# Reworking a minibinder's interface with a cupin domain

The target is an (S)-ureidoglycine aminohydrolase cupin domain-containing protein from Microbacteriaceae.

Target sequence: MSELLPAGTNAAVRATETGIELEAVPTADVVAGDPRQGIAELGTIGDCEAGIWELREGTTTDTEVDELFVVLSGGATIELLDGPGVEAGTVFEVAAGDVMRLVAGTRTKWTVPDHIRKVYLSEQ

Starting minibinder, 91 residues: QEEVDYSFLSWKFRRRLRKLRRLLEQNGLSDLADLVFDRIARIVREFESGGASRSSESSLLMMRRIRRLMRAARRIIRRRRRRRRRNDFFQ

Predicted structure:
């Protein structure tokens, strides 16, 4: 376990090319396909952590935490299913360069046609 | 002790829990790890027992309670690491 950009260091990584070990999305979270996902850890700033996340082709659900992310490559359709202040059925389509906020407690469905890779900052 | 279904938590949050347990054990805090994770398991089971009355609000409360325990444990790990670094420096 190591952080690529540990607190207290001046360093850089090329996030689009960073290797990420992928694992199967837990069966309970899979709607369709055989998606795989993983995180390369960047480091912490204050009470937040940053990482690089990738999800491969498939459809998955999750419960979100407070997070801001920017898409580095690929894309996804993200449907909001439930959550604080959520209008169920709201859909976002995100692609490289897009920035999105996820609100803690939101239930989401991610449909990924090929892959999506993002850099995120989220509360620990 | 019964198995606890952590699938109610986000995948990222579950990953953080696993990492925290490893860090506690690696820093000689296995008894604390047991206490902390027994309490976390009870919090998740309380949420799980809500059945059809589970809500986004109760899910947020569960996550907030767990985050408080995690922050407390992380503070203890940091104190243990500072003491170990001082000891290594003087050897």
């Amino acid at each position: 376990m190591s952080e690529l950009l540990p607190a207290g260091t001046n360093a850089a990584v090329r996030a689009t090319e960073t290797g990420i070990e992928l694992e199967a999305v837990p069966t309970a979270d899979v709607v369709a396909g055989d998606p795989r996902q993983g995180i390369a850890e960047l480091g912490t700033i204050g009470d937040c952590e940053a990482g690089i996340w990738e999800l491969r082709e498939g459809t998955t659900t999750d419960t979100e935490v407070d997070e801001l992310f920017v898409v580095l490559s690929g894309g996804a359709t993200i449907e909001l299913l439930d959550g604080p202040g959520v209008e169920a059925g709201t859909v976002f389509e995100v692609a490289a360069g897009d920035v999105m906020r996820l609100v803690a407690g939101t239930r989401t469905k991610w449909t990924v046609p090929d892959h999506i890779r993002k850099v995120y900052l989220s509360e620990q | 002790q019964e198995e606890v279904d952590y699938s109610f938590l986000s995948w990222k949050f579950r990953r953080r829990l696993r990492k925290l347990r490893r860090l506690l054990e690696q820093n000689g805090l296995s008894d604390l790890a047991d206490l902390v994770f027994d309490r976390i398991a009870r919090i998740v089971r309380e949420f799980e027992s809500g059945g059809a009355s589970r809500s986004s609000e109760s899910s947020l409360l569960m996550m907030r309670r767990i985050r408080r325990l995690m922050r407390a444990a992380r503070r203890i790990i940091r104190r243990r690491r500072r003491r170990r670094r001082r000891n290594d420096f003087f050897q």

The binder's first helix lies against target strands and loops. Its Trp11 rests on target Pro26, Gln37, Gly38 and Ile39, while Lys12, Arg14, Arg15, Arg16 and Lys19 form salt bridges with acidic target residues. Its third helix meets the target's loops around Pro84 and Ala104 and its tail, Glu123 and Gln124.

All structures and binding effects here are computed, not measured. Each variant is compared with the best design so far, called the parent sequence.

## 1. K19F + M63H

In the model, K19F + M63H seems highly unfavorable to binding, so the starting design stays. Binder Lys19 touches target Met1 and pairs with Glu41, whereas phenylalanine finds no lasting partner. Binder position 63 only grazes the target either way. The lost salt bridge is a plausible cause, though the replacements are not tested separately.

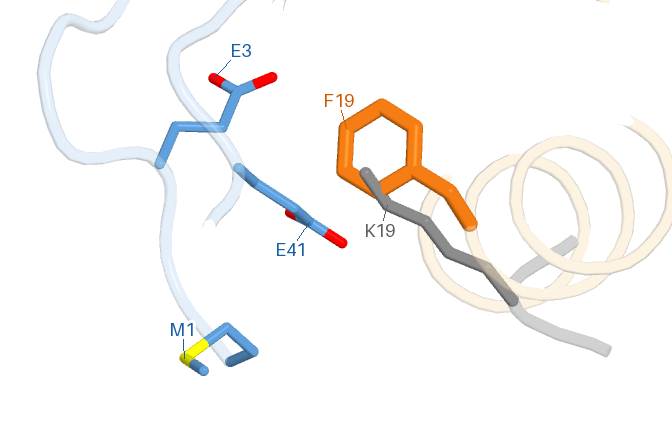
K19F beside target Met1, Glu3 and Glu41, with the old side chain gray, the new one orange and target residues blue. Dashes in these pictures mark polar contacts in a single prediction; the description keeps to bonds found in a majority of the models.

## 2. W11R + F13M

Prediction places W11R + F13M above the parent sequence, and both replacements carry forward. Binder Arg11 keeps tryptophan's contact with target Pro26 and its backbone hydrogen bond to Asp62. It adds salt bridges to Asp29 and Asp62, plus hydrogen bonds to Gln37 and the Thr61 backbone. Arginine's long stem and charged tip appear well matched to this acidic site. Binder Met13 may also help, since it reaches target Val65 where phenylalanine has no consistent contact.

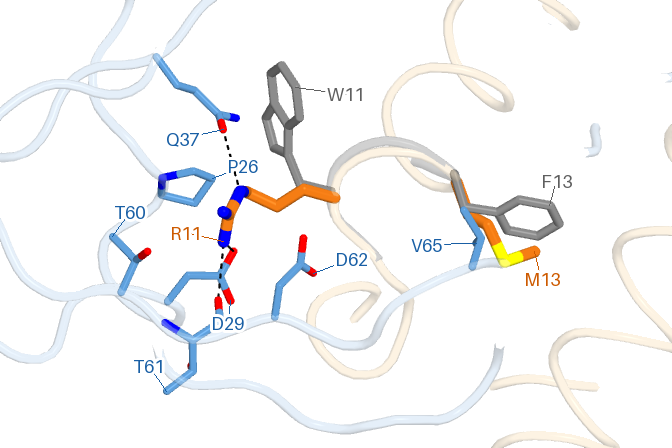
W11R + F13M with target Pro26, Asp29, Gln37, Asp62 and Val65.

## 3. R15M + R67S

R15M + R67S greatly weakens predicted affinity and is dropped. Binder Met15 lies against target Glu23 and Gln37 through Ile39 but cannot keep the salt bridge to Glu41. Binder Ser67 still touches Gln124 but loses the bridge to Glu123. The binder also shifts, parting its Arg11 from target Asp29. The new packing apparently cannot repay the lost charge pairs.

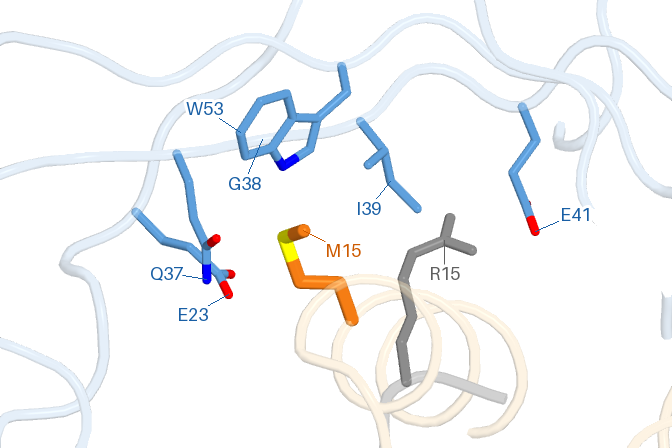
R15M with target Glu23, Gln37, Ile39 and Glu41.

## 4. L60H + R67M

By computation, the L60H + R67M variant may well bind as tightly as the parent sequence, which stays. Binder His60 meets target Ala104, as leucine does. Met67 trades its polar bonds to target Glu123 and Gln124 for packing, while binder Arg71 picks up a bridge to Glu123. That handover may explain why the charge at position 67 is dispensable here.

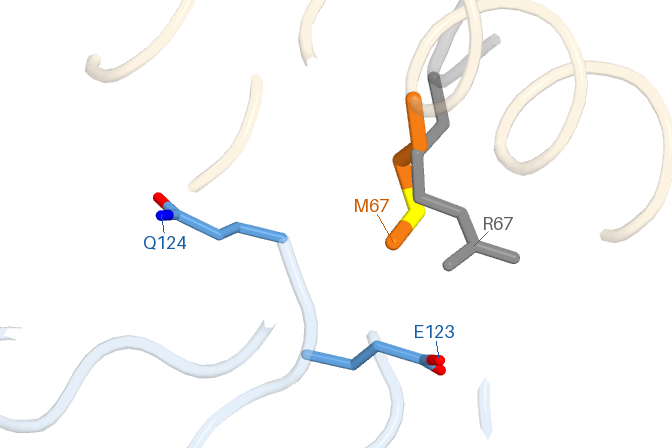
R67M with target Glu123 and Gln124.

## 5. R15L + R74Y

With R15L + R74Y, predicted affinity is sharply diminished, and neither replacement is kept. In the parent sequence, Arg15 contacts target Ile39 and Glu41, and Arg74 touches Gln124. The variant cannot be placed reliably, so its contacts are unknown. Leucine, like methionine, cannot pair with Glu41, which makes position 15 a reasonable suspect.

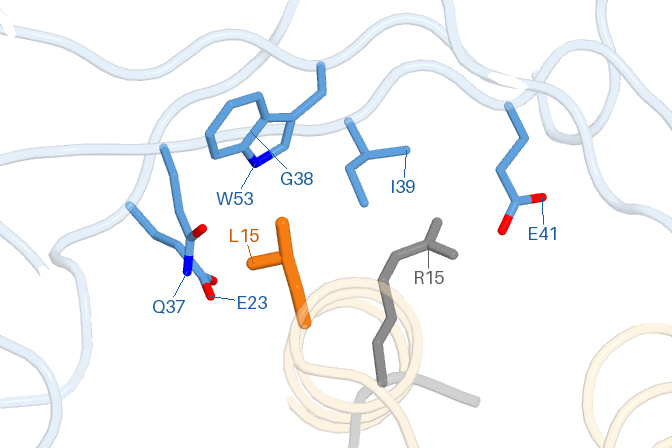
R15L with target Gln37, Ile39, Glu41 and Trp53.

## 6. L9T + R16Q

L9T + R16Q seems inconsequential for modelled binding and is not adopted. Binder position 9 has no regular partner before or after. Gln16 replaces arginine's salt bridge to target Glu49 with a hydrogen bond and keeps the bond to the Glu123 backbone. The bond to target Ser122 passes to binder Lys12. Hydrogen bonding may therefore matter more than charge at position 16.

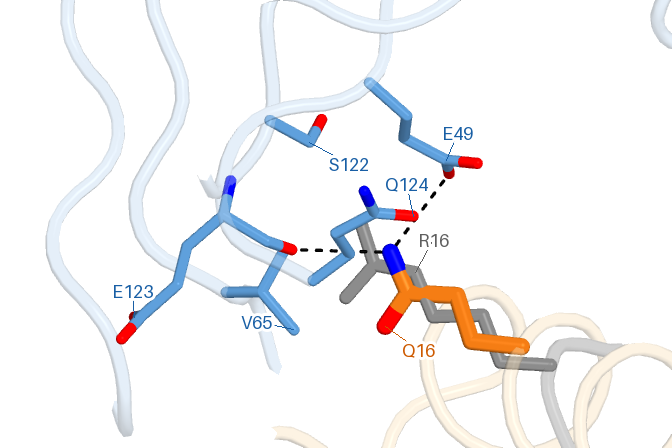
R16Q with target Glu49, Ser122, Glu123 and Gln124.

## 7. S10Y + R11L

The calculation puts S10Y + R11L far below the parent sequence, which is retained. No dependable bound arrangement emerges. Leucine cannot reproduce binder Arg11's salt bridges to target Asp29 and Asp62, and tyrosine adds bulk where binder Ser10 sits against target Thr63. Either change could be responsible.

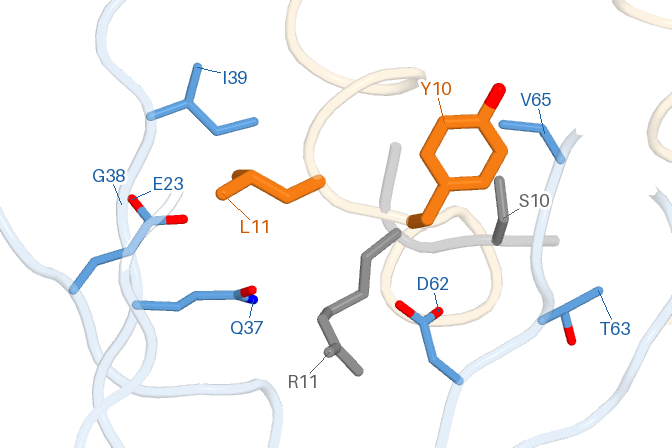
S10Y + R11L with target Gln37, Ile39, Asp62 and Thr63.

## 8. S56I + R71K

S56I + R71K leaves expected affinity about as it is and is set aside. Binder Ile56 extends serine's contact with target Gly83 to Asp82 and Pro84. Binder Lys71 pairs with target Asp47, whereas Arg71 only brushes Gln124. These added contacts bring no clear gain, for reasons the structure leaves open.

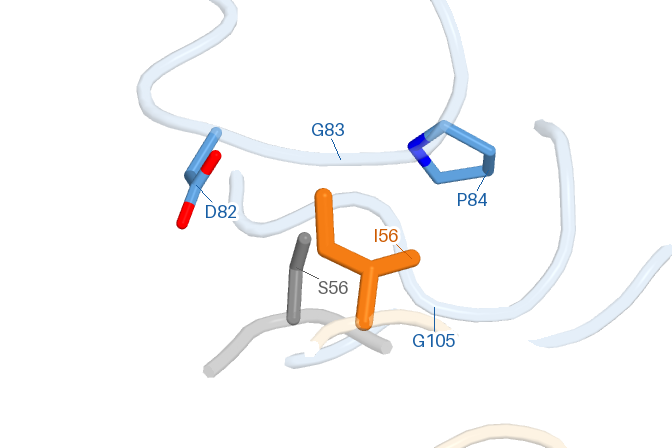
S56I with target Asp82, Gly83, Pro84 and Gly105.

## 9. F8Q + R15K

The F8Q + R15K variant is predicted to bind less tightly than the parent sequence and is discarded. Binder position 8 skims target Thr63 in both, and Lys15 preserves the Ile39 contact and Glu41 bridge, so the contacts do not explain the decline. Possibly arginine's broad, flat tip engages Glu41 better than lysine's amine.

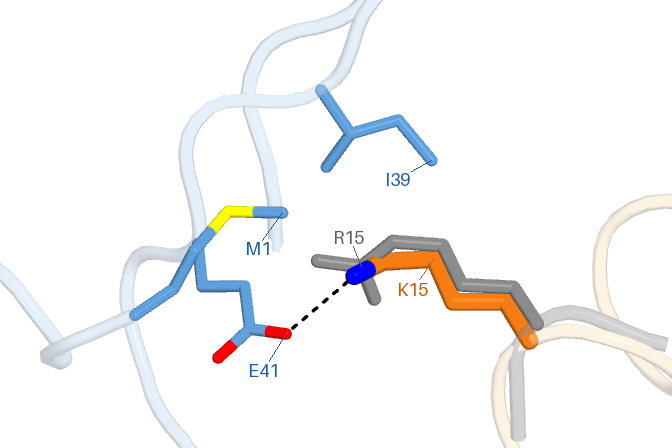
R15K with target Met1, Ile39 and Glu41.

## 10. S10G + K12R

For S10G + K12R, computed affinity is improved, and this variant becomes the parent sequence. Like lysine, binder Arg12 lies against target Val65 and Tyr120 and bridges to Glu67, although it sits near the like-charged Lys118. Gly10 retains only a faint touch on target Asp62 and Thr63.

Elsewhere, binder Leu60 gains contact with target Pro84, and Arg71 pairs with Glu123. Glycine's flexibility or arginine's reach may let the binder settle better, but their effects cannot be separated.

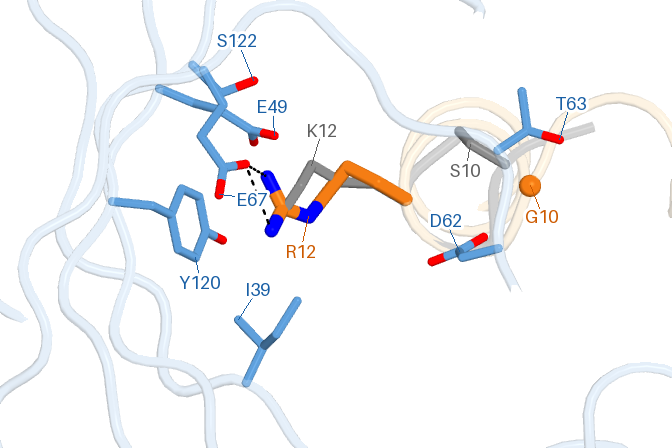
S10G + K12R with target Asp62, Thr63, Glu67 and Tyr120.

## 11. K19I + L60P

Placed in the parent sequence, K19I + L60P appears very unfavorable to predicted binding and is rejected. Binder Ile19 loses the bridge to target Glu41, Pro60 loses leucine's contacts with Pro84 and Ala104, and the binder shifts. Proline lacks a backbone hydrogen bond donor and may distort the third helix. The lost lysine, shared with the first variant, could also account for the drop.

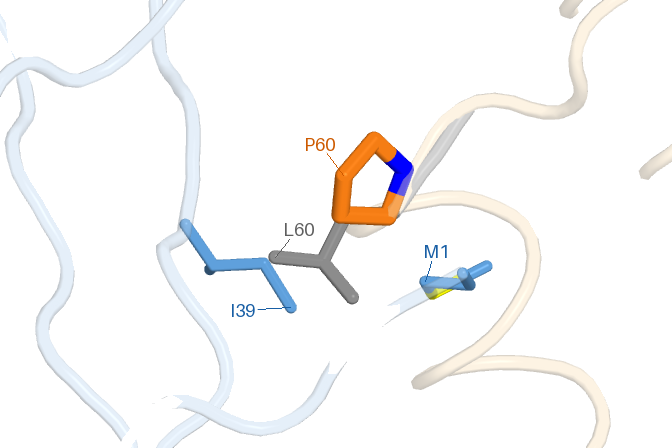
L60P with target Met1 and Ile39, the old binder laid onto the new pose.

## 12. R12F + R15K

Modelling ranks R12F + R15K far beneath the parent sequence, so it goes no further. Binder Phe12 nestles among target Ile39, Trp53, Val65 and Tyr120 but forfeits the Glu67 bridge. This time Lys15 also loses Glu41. Wider hydrophobic contact seems a poor exchange for these charge pairs.

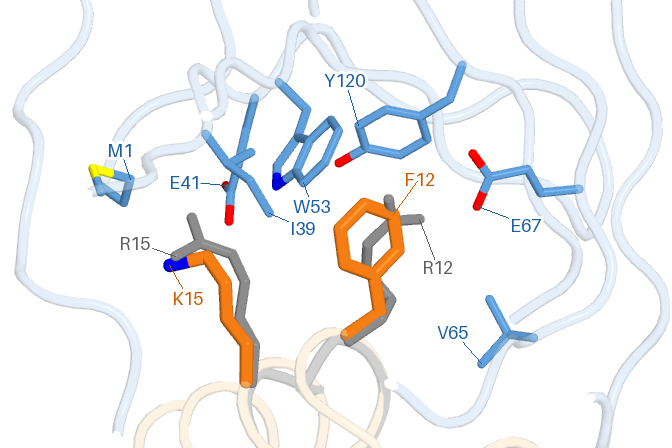
R12F + R15K with target Ile39, Glu41, Trp53, Glu67 and Tyr120.

## 13. R16H + R74Q

R16H + R74Q weakens computed affinity and is not kept. Binder His16 hydrogen bonds to target Glu49 but loses Ser122, Glu123 and Gln124, and Gln74 scarcely reaches Gln124. The tolerated Gln16 keeps hold of the Glu123 backbone, so a looser grip on the target's tail may be the difference.

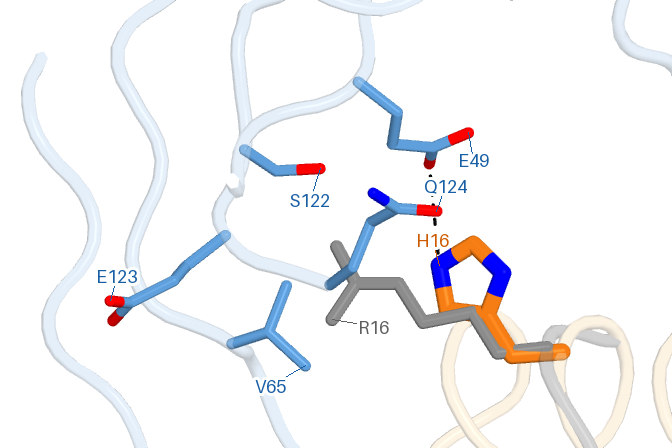
R16H with target Glu49, Ser122, Glu123 and Gln124.

## 14. L9Y + R12W

The L9Y + R12W variant is expected to bind much less tightly than the parent sequence, which stands. Binder position 9 remains at the fringe of target Thr63. Trp12 fills the same hydrophobic patch as phenylalanine and likewise gives up Glu67. That loss is the likelier cause, and a new bridge from binder Arg15 to target Glu49 does not rescue the variant.

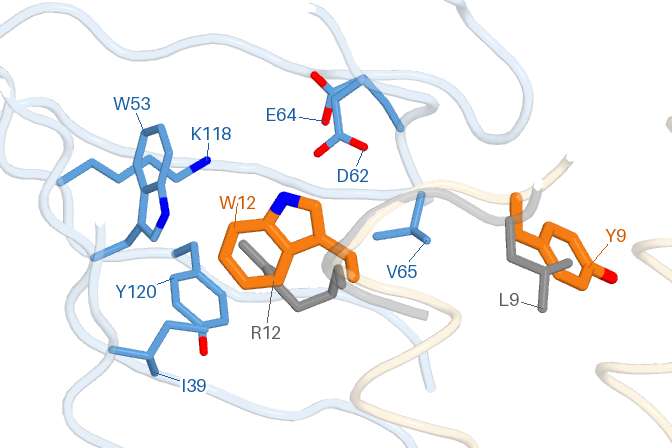
L9Y + R12W with target Ile39, Trp53, Val65 and Tyr120.

## 15. R12H + L60Y

With R12H + L60Y, modelled affinity is greatly diminished, and the parent sequence is unchanged. Binder Tyr60 keeps leucine's partners, target Pro84 and Ala104. His12 still meets target Val65 and Tyr120 but, being shorter and mostly neutral, forms no bridge to Glu67. The pattern again suggests that position 12 needs a positive charge, though Tyr60 may contribute.

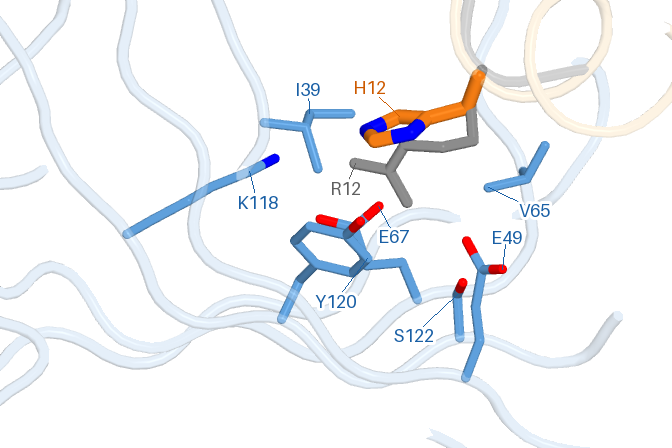
R12H with target Val65, Glu67, Lys118 and Tyr120.

## 16. G10E + R14N

G10E + R14N looks strongly unfavorable to binding in the prediction and is dropped. Its placement is too uncertain to assign contacts. Asparagine cannot keep binder Arg14's salt bridge to target Asp29, and Glu10 would bring negative charge near target Asp62. Both plausibly spoil the electrostatic match.

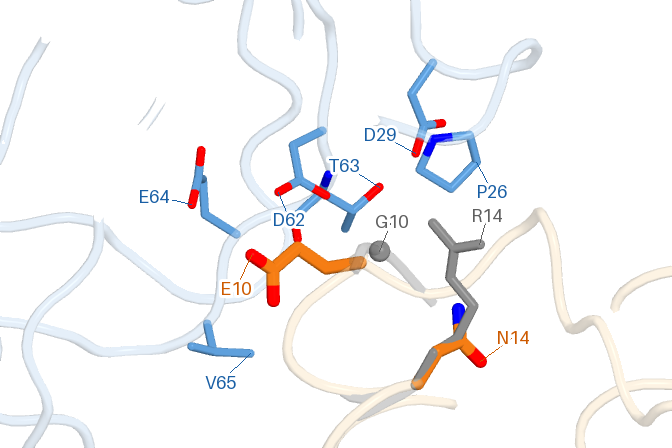
G10E + R14N laid onto the earlier design's pose, with target Asp29, Asp62, Thr63 and Glu64.

## The resulting design and what the target wants

The best design carries S10G + W11R + K12R + F13M. It is predicted to bind far better than the start, with a confidently modelled interface.

Final sequence: QEEVDYSFLGRRMRRRLRKLRRLLEQNGLSDLADLVFDRIARIVREFESGGASRSSESSLLMMRRIRRLMRAARRIIRRRRRRRRRNDFFQ

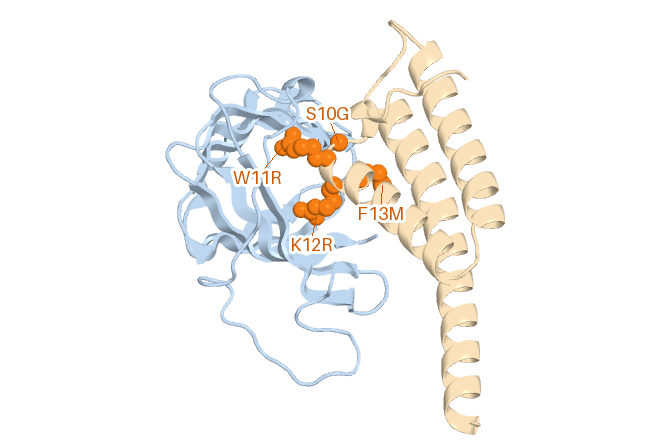
The final complex, with the target pale blue, the binder pale orange and side chains that differ from the start as orange spheres.

The predictions favor a positively charged first helix facing the target's acidic residues. Binder Arg11 pairs with target Asp29 and Asp62, Arg12 with Glu67, Arg14 with Asp29, and Arg15 and Lys19 with Glu41. Position 16 appears to need a hydrogen bond donor reaching both Glu49 and the Glu123 backbone, as arginine and glutamine do. A small residue at 10 and methionine at 13 accompany the best result.

The third helix seems more permissive, accepting isoleucine at 56, histidine at 60, methionine at 67 and lysine at 71 without clear gain.

The predictions disfavor aromatic residues at 12, hydrophobic residues at 11, 15 or 19, and even lysine at 15. Bulky or acidic residues at 10, asparagine at 14, histidine at 16 and proline at 60 also look risky. Because every replacement comes with a partner, these preferences remain inferences, firmest where several variants agree.